# Editing a minibinder against a mycobacterial aldolase/citrate lyase family protein

The target was an aldolase/citrate lyase family protein from Mycobacterium sp.

Target sequence: MALNQNGPAWLFCPADRQERFEKAAAAADVVILDLEDGVAAKDREAARKALTDTLLDPERTVVRINPSATADHQLDLDALTRTSYT

Starting binder: LNFDDYNVDIKEIKVDPNTIMYRVRVSRKDKKDEPDPWEALFFFKPDSSGAPLPEIPEKSLYRFLEYIIDILQ

The predicted pose of the binder on its target:
């Protein structure tokens, strides 16, 4: 779905590294803001706040969330309700 | 561009019969044991005619590697 709307180059960016978001967006066709493997569990609250504070183009930005079997999953979903990302 | 300080790993992964993904991982040689190497994905999908894409376009790859290296610093 996103592939059909965008080019072939996708770049993972840890969601707690908001200083990198704009550079990642400039370099890639799609940015994957990562709340899971790219972010240590202790840093995920900060990553969720960074996600809501910084608005990249939602047509070119996707978010990887933690699995449904984890406590972080619902927290990630709640943070996404405050953004335009899917 | 000087890649001597970096490890670059590229793997071809068939995502489905009509889509190939190249996974590019870049890490610094003095930090290659760090968890979470930097990763970019390149998706190549034949158009409706089914024409295969060639290898990863080198110019696009070098531009991506420059960006990743800039982030790693």
């Amino acid at each position: 779905m996103a592939l059909n709307q965008n080019g072939p180059a996708w770049l993972f960016c840890p969601a707690d590294r908001q200083e990198r978001f704009e550079k990642a967006a400039a370099a890639a066709d799609v940015v994957i803001l990562d709340l899971e493997d790219g972010v240590a569990a202790k840093d995920r609250e900060a990553a969720r706040k960074a996600l809501t504070d910084t608005l990249l183009d939602p047509e070119r930005t996707v978010v990887r969330i933690n699995p449904s079997a984890t406590a972080d999953h619902q927290l990630d979903l709640d943070a996404l309700t405050r953004t335009s990302y899917t | 561009l000087n890649f001597d300080d970096y490890n670059v790993d590229i793997k071809e992964i068939k995502v489905d019969p009509n889509t190939i993904m190249y996974r590019v991982r870049v890490s610094r040689k003095d930090k290659k044991d760090e968890p979470d190497p930097w990763e970019a994905l390149f998706f190549f999908k034949p158009d409706s005619s089914g024409a295969p894409l060639p290898e990863i376009p080198e110019k696009s790859l070098y531009r991506f590697l420059e960006y990743i290296i800039d982030i790693l610093q």

All structures and binding effects described here were predicted; none were measured.

## p.Ala40Leu, p.Phe42Tyr, p.Phe43Leu, p.Ile68Glu

The starting binder was the first reference, the design to beat. On its third strand, Ala40 grazed target Trp10 and Leu11, Phe42 met Ala9, and Phe43 lay against Leu3, Pro8 and Trp10. Its helix placed Ile68 against target Leu11.

The predicted effect of these edits was weaker binding. No reliable pose emerged, though burying glutamate against a leucine may have been costly.

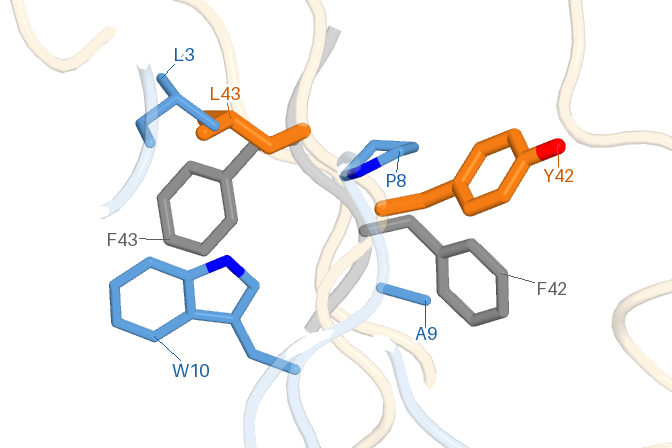
Edits p.Phe43Leu and p.Phe42Tyr are overlaid on the reference pose, with old side chains gray, new ones orange, and target Leu3, Pro8, Ala9 and Trp10 blue. These views use one predicted model apiece and draw its polar contacts as dashes; the text goes by what most predictions agree on, which may be fewer bonds.

## p.Ala40Glu, p.Phe43Gly

Binder Ala40 sat near target Leu11, while Phe43 supplemented its packing with a backbone hydrogen bond to target Pro8. This design was predicted to bind more loosely than the reference. Its placement was uncertain, but both edits plausibly suited this nonpolar surface poorly.

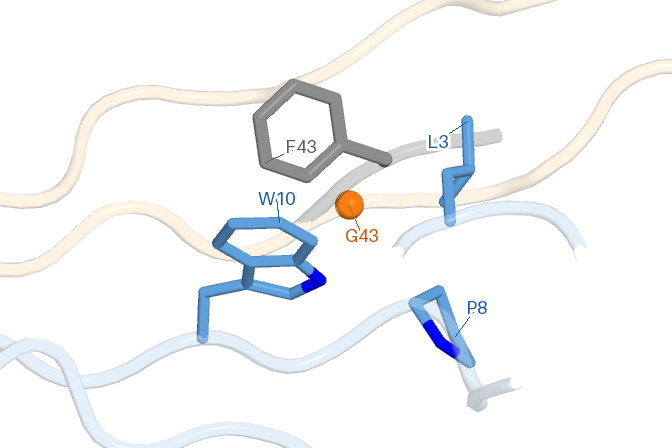
Edit p.Phe43Gly is overlaid on the reference pose beside target Leu3, Pro8 and Trp10.

## p.Glu39Met, p.Phe43Trp

Binder Glu39 touched target Phe12 and paired with its backbone; Phe43 covered the target's Pro8 patch. When these edits were introduced, predicted binding was about the same. Both replacements kept their contacts, suggesting that another aromatic could serve at position 43, although binder Tyr67 lost target Lys23 and Ala24.

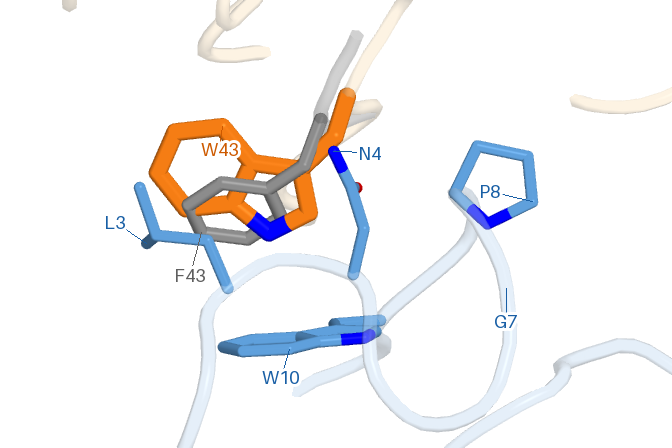
Edit p.Phe43Trp is shown with target Leu3, Pro8 and Trp10.

## p.Trp38Met, p.Ala51Lys

Binder Trp38 rested against target Pro14 and Arg20; loop residue Ala51 had no steady contact. These edits yielded a far tighter predicted binder, which became the reference.

Met38 and Ala40 packed against target Leu11, and binder Asp36 gained salt bridges to target Arg17 and Arg20, while Tyr67 again lost Lys23 and Ala24. Removing the bulky indole may have let the aspartate approach, though neither edit was tested alone.

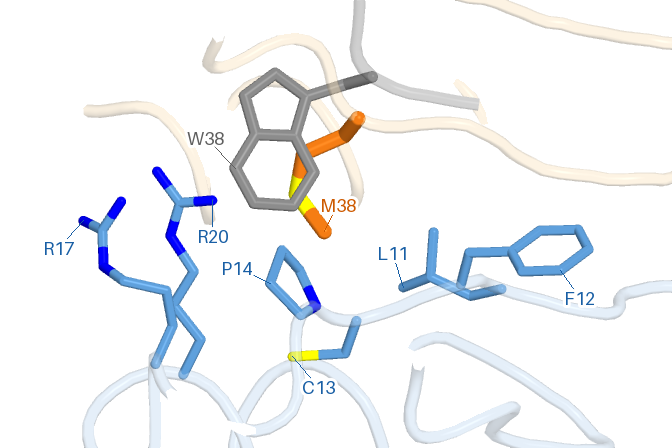
Edit p.Trp38Met is shown with target Leu11, Pro14, Arg17 and Arg20.

## p.Phe43Met, p.Ile71Met

In the new reference, Phe43 touched target Pro8 and Trp10, and Ile71 met Arg20, Lys23 and Ala24 on the target's helix. The computed effect was much weaker binding.

Met43 kept only Trp10, Met71 kept only Arg20, and the binder's Asp36 salt bridges disappeared. Flexible methionines perhaps filled these sites less well than a ring and a branched chain.

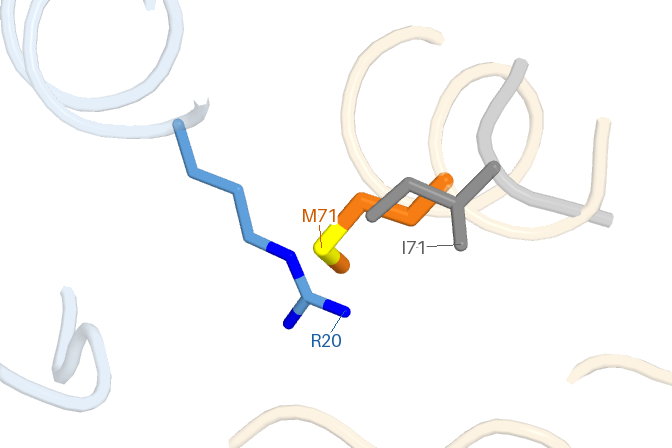
Edit p.Ile71Met is shown beside target Arg20, with the old binder overlaid on the new pose.

## p.Glu39Arg, p.Phe42Met, p.Leu61Ile, p.Tyr67Lys

Binder Glu39 contacted target Phe12, Phe42 met Pro8 and Ala9, and Tyr67 met Ala27; Leu61 had no steady partner. Predicted binding was on par with the reference, which stayed.

Arg39 formed a salt bridge with target Asp34 but approached the like charge of target Arg64. The binder lost its Asp36 bridges while its Glu34 gained one to target Arg17. Gains and losses may have cancelled.

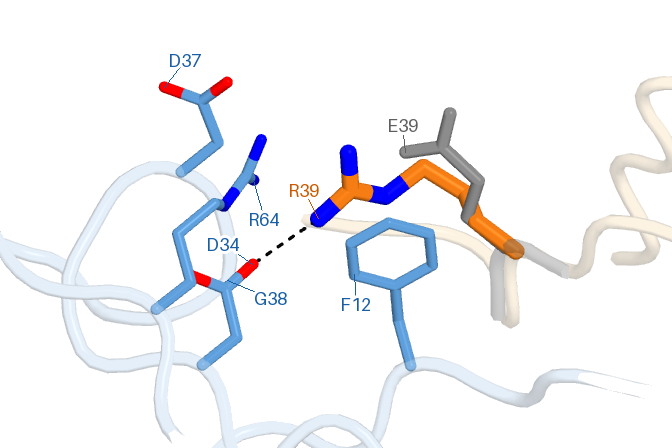
Edit p.Glu39Arg is shown with target Phe12, Asp34 and Arg64.

## p.Leu41Gln, p.Phe42His, p.Phe64Leu, p.Ile71Leu

On the binder's strand, Leu41 touched target Phe12, and Phe42 touched Pro8 and Ala9. On its helix, Phe64 covered target Ala9, Leu11 and Ala28, and Ile71 met the target's helix. With these edits, the modelled complex was far weaker.

Leu64 had no steady contact, His42 kept only Pro8, Leu71 kept only target Lys23, and the Asp36 bridges vanished. Gln41 retained its contacts. Several losses probably added up.

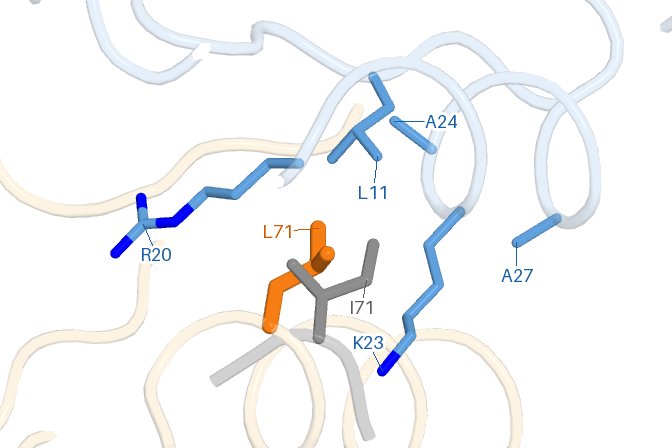
Edit p.Ile71Leu is shown with target Arg20, Lys23 and Ala24.

## p.Asp36Glu, p.Phe42Ile, p.Phe64Leu, p.Leu72Val

Binder Asp36 bridged target Arg17 and Arg20, both phenylalanines touched target Ala9, and Leu72 grazed Arg20. These edits yielded a far looser predicted binder.

The pose shifted, packing at positions 42 and 64 faded, and Glu36 lay against target Asp37 and Gly38 instead of the arginines. Conserving the charge was apparently not enough in this combination.

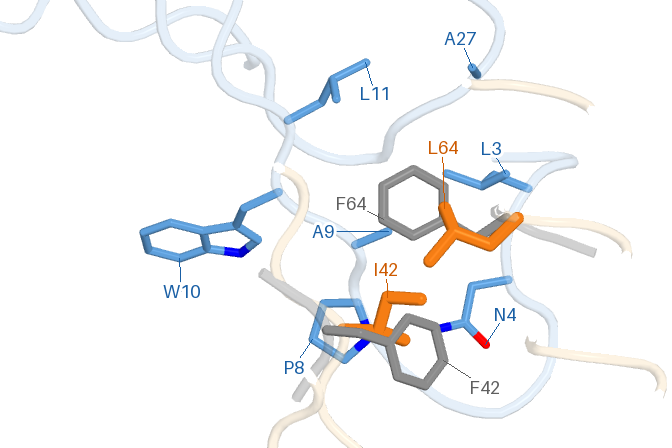
Edits p.Phe64Leu and p.Phe42Ile are shown with target Pro8, Ala9 and Leu11.

## p.Asp36Val, p.Met38Thr, p.Leu41Met, p.Phe43Leu

Binder Asp36 paired with the target's arginines, while Met38, Leu41 and Phe43 touched target Leu11, Phe12 and Trp10, respectively. The expected effect was much weaker binding. No dependable pose was available to explain it, although valine cannot form salt bridges.

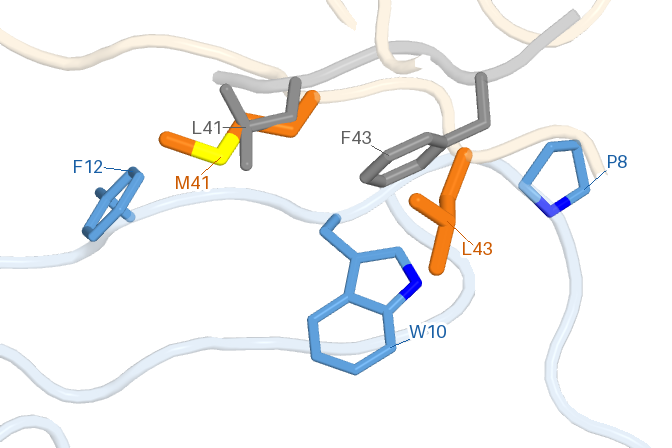
Edits p.Leu41Met and p.Phe43Leu are shown with target Pro8, Trp10 and Phe12.

## p.Ser27Gly, p.Phe42Met, p.Phe64Leu, p.Tyr67Lys

Binder Ser27 had no steady contact, Phe42 and Phe64 shared target Ala9, and Tyr67 touched target Ala27. This design was expected to bind about as well as the reference and was not kept.

Met42 held Ala9 and Lys67 held Ala27, which Leu64 only brushed. Binder Met38 gained target Cys13 and Arg20, and Asp70 packed against target Lys23, perhaps compensating. The Phe64 ring therefore seemed dispensable here.

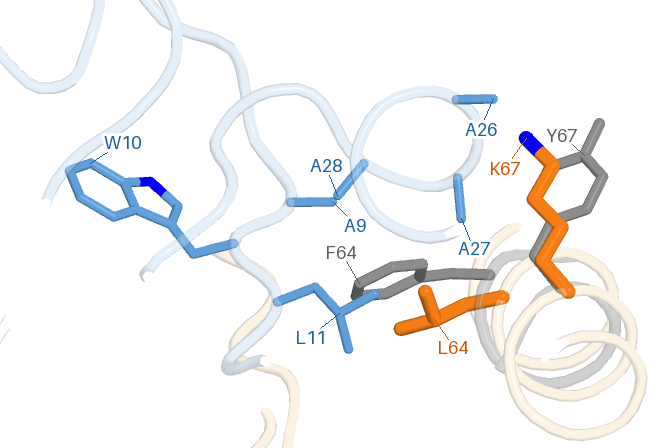
Edits p.Phe64Leu and p.Tyr67Lys are shown with target Ala9, Leu11, Ala27 and Ala28.

## p.Leu41Val, p.Phe43Leu

Binder Leu41 and Phe43 made backbone hydrogen bonds to target Trp10 and Pro8, respectively. When both were shortened, the predicted complex was far weaker.

Val41 kept its contacts, but Leu43 lost its hydrogen bond and barely reached Pro8. The pose shifted, and binder Phe42 and Phe64 lost some packing. The ring at position 43 may have helped seat the strand.

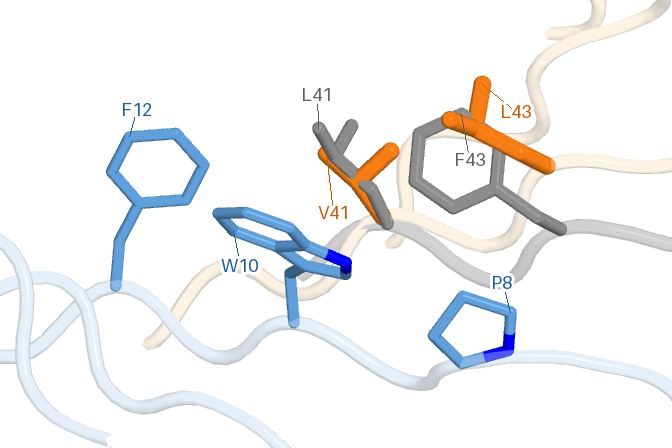
Edits p.Phe43Leu and p.Leu41Val are shown with target Pro8, Trp10 and Phe12.

## p.Met38Leu, p.Phe43Val

Binder Met38 touched target Leu11, and Phe43 covered target Pro8 and Trp10. These edits yielded a far looser binder in the prediction.

Val43 kept its backbone bond but packed only against Trp10. The pose shifted again, with the same losses at Phe42 and Phe64, suggesting that backbone pairing could not replace the ring.

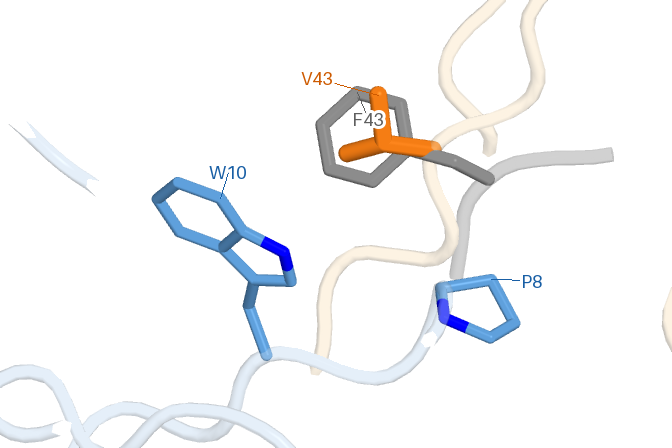
Edit p.Phe43Val is shown with target Pro8 and Trp10.

## p.Asp36Ser, p.Met38His, p.Glu39Arg, p.Phe43Leu

Binder Asp36 engaged the target's arginines, while Met38, Glu39 and Phe43 lined the target's strand. The predicted effect was much weaker binding. The binder could not be placed reliably; losing both the acid at 36 and the ring at 43 was a plausible cause.

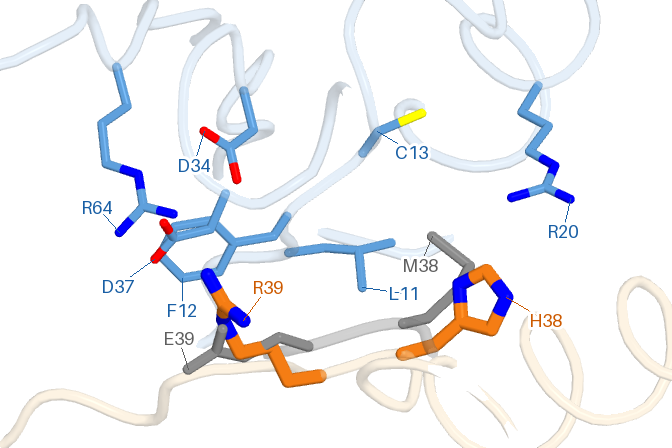
Edits p.Glu39Arg and p.Met38His are shown with target Leu11, Phe12, Arg20 and Asp34.

## p.Glu39Trp, p.Tyr67Met, p.Ile68Val, p.Ile71Trp

Binder Glu39, Tyr67 and Ile68 touched target Phe12, Ala27 and Leu11, respectively, and Ile71 lay against the target's helix. Predicted binding was far looser than for the reference. With no trustworthy pose, crowding by Trp71 and thinner packing by Val68 remained guesses.

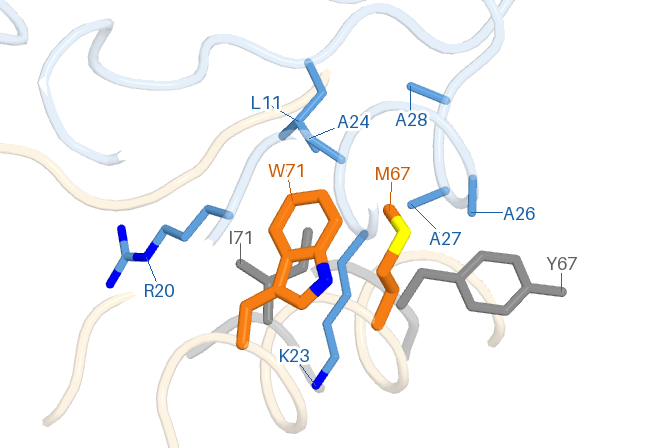
Edits p.Ile71Trp and p.Tyr67Met are overlaid on the reference pose beside target Arg20, Lys23, Ala24 and Ala27.

## p.Met38Leu, p.Glu39Asp, p.Arg63Glu, p.Tyr67Asn

Binder Met38, Glu39 and Tyr67 met target Leu11, Phe12 and Ala27, respectively; Arg63 had no steady contact. With these edits, the predicted complex was tighter, and this design became the reference.

Asp39 and Asn67 kept their partners, Glu63 had none, and Leu38 only brushed target Leu11, Phe12, Pro14 and Arg20. The contacts did not explain the gain, though a more negative binder might have suited the target's nearby arginines.

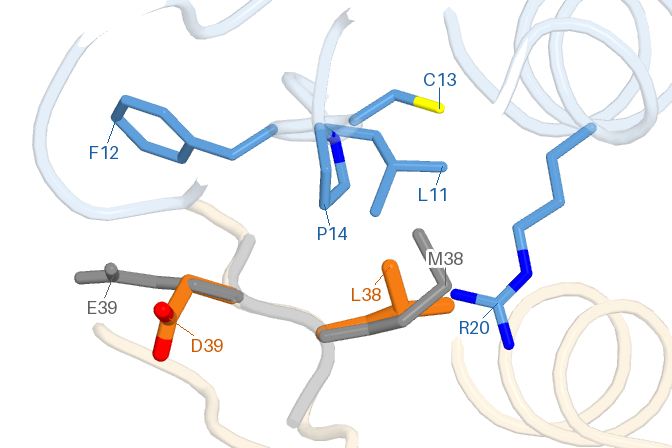
Edits p.Met38Leu and p.Glu39Asp are shown with target Leu11, Phe12, Pro14 and Arg20.

## p.Lys11Arg, p.Asp39Arg

Binder Lys11 had no steady contact, and Asp39 paired with target Phe12. These edits yielded a looser predicted binder and were dropped.

Arg39 again bridged to target Asp34 near target Arg64. Binder Phe64 lost target Leu11, and Ile71 lost target Ala24. Repulsion and lost packing may have outweighed the bridge, although Arg39 had been tolerated in one earlier combination.

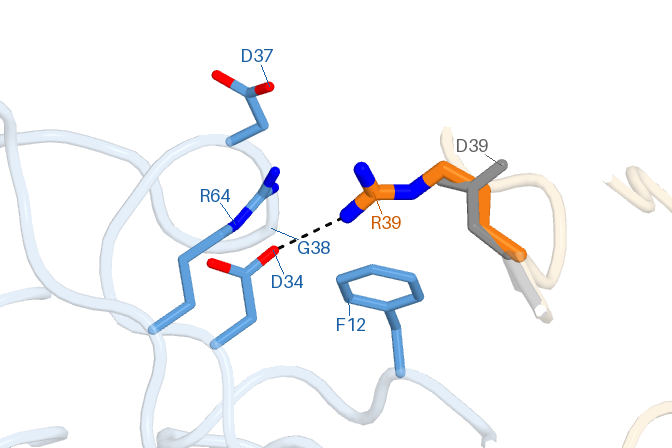
Edit p.Asp39Arg is shown with target Phe12, Asp34 and Arg64.

## The resulting binder and what the target wants

The best design carried p.Trp38Leu (by way of methionine), p.Glu39Asp, p.Ala51Lys, p.Arg63Glu and p.Tyr67Asn. It was predicted to bind far more tightly than the start, with a confidently modelled interface.

Final binder: LNFDDYNVDIKEIKVDPNTIMYRVRVSRKDKKDEPDPLDALFFFKPDSSGKPLPEIPEKSLYEFLENIIDILQ

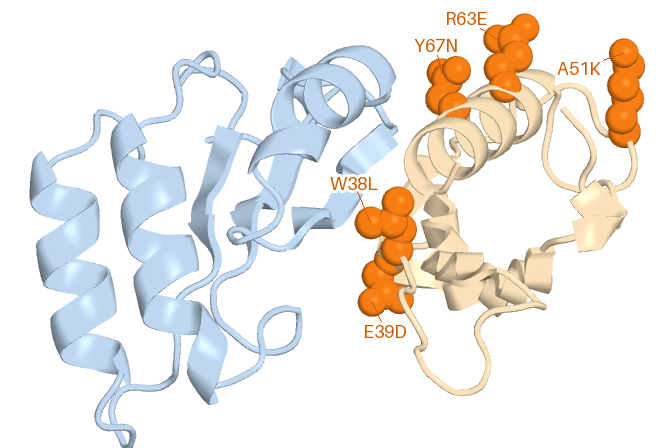
The whole final complex is shown with the target pale blue, the binder pale orange and side chains differing from the start as orange spheres.

The predictions favored a binder strand whose backbone paired at positions 39, 41 and 43 with target Phe12, Trp10 and Pro8. They favored a small Ala40, leucine at 41 and an aromatic at 43. Nearby, they favored Asp36 facing target Arg17 and Arg20, with methionine or leucine rather than tryptophan at 38.

On the binder's helix, the favored arrangement put Phe64 and Ile68 against target Leu11, Ile71 against the target's helix, and Asp70 opposite target Lys23. Positions 39, 42, 64 and 67 tolerated some substitutions.

Because edits always came in groups, these preferences were inferences. The predictions argued most consistently against a nonaromatic residue at 43, and also against enlarging Ala40 or replacing Asp36, Leu41, Ile68 or Ile71.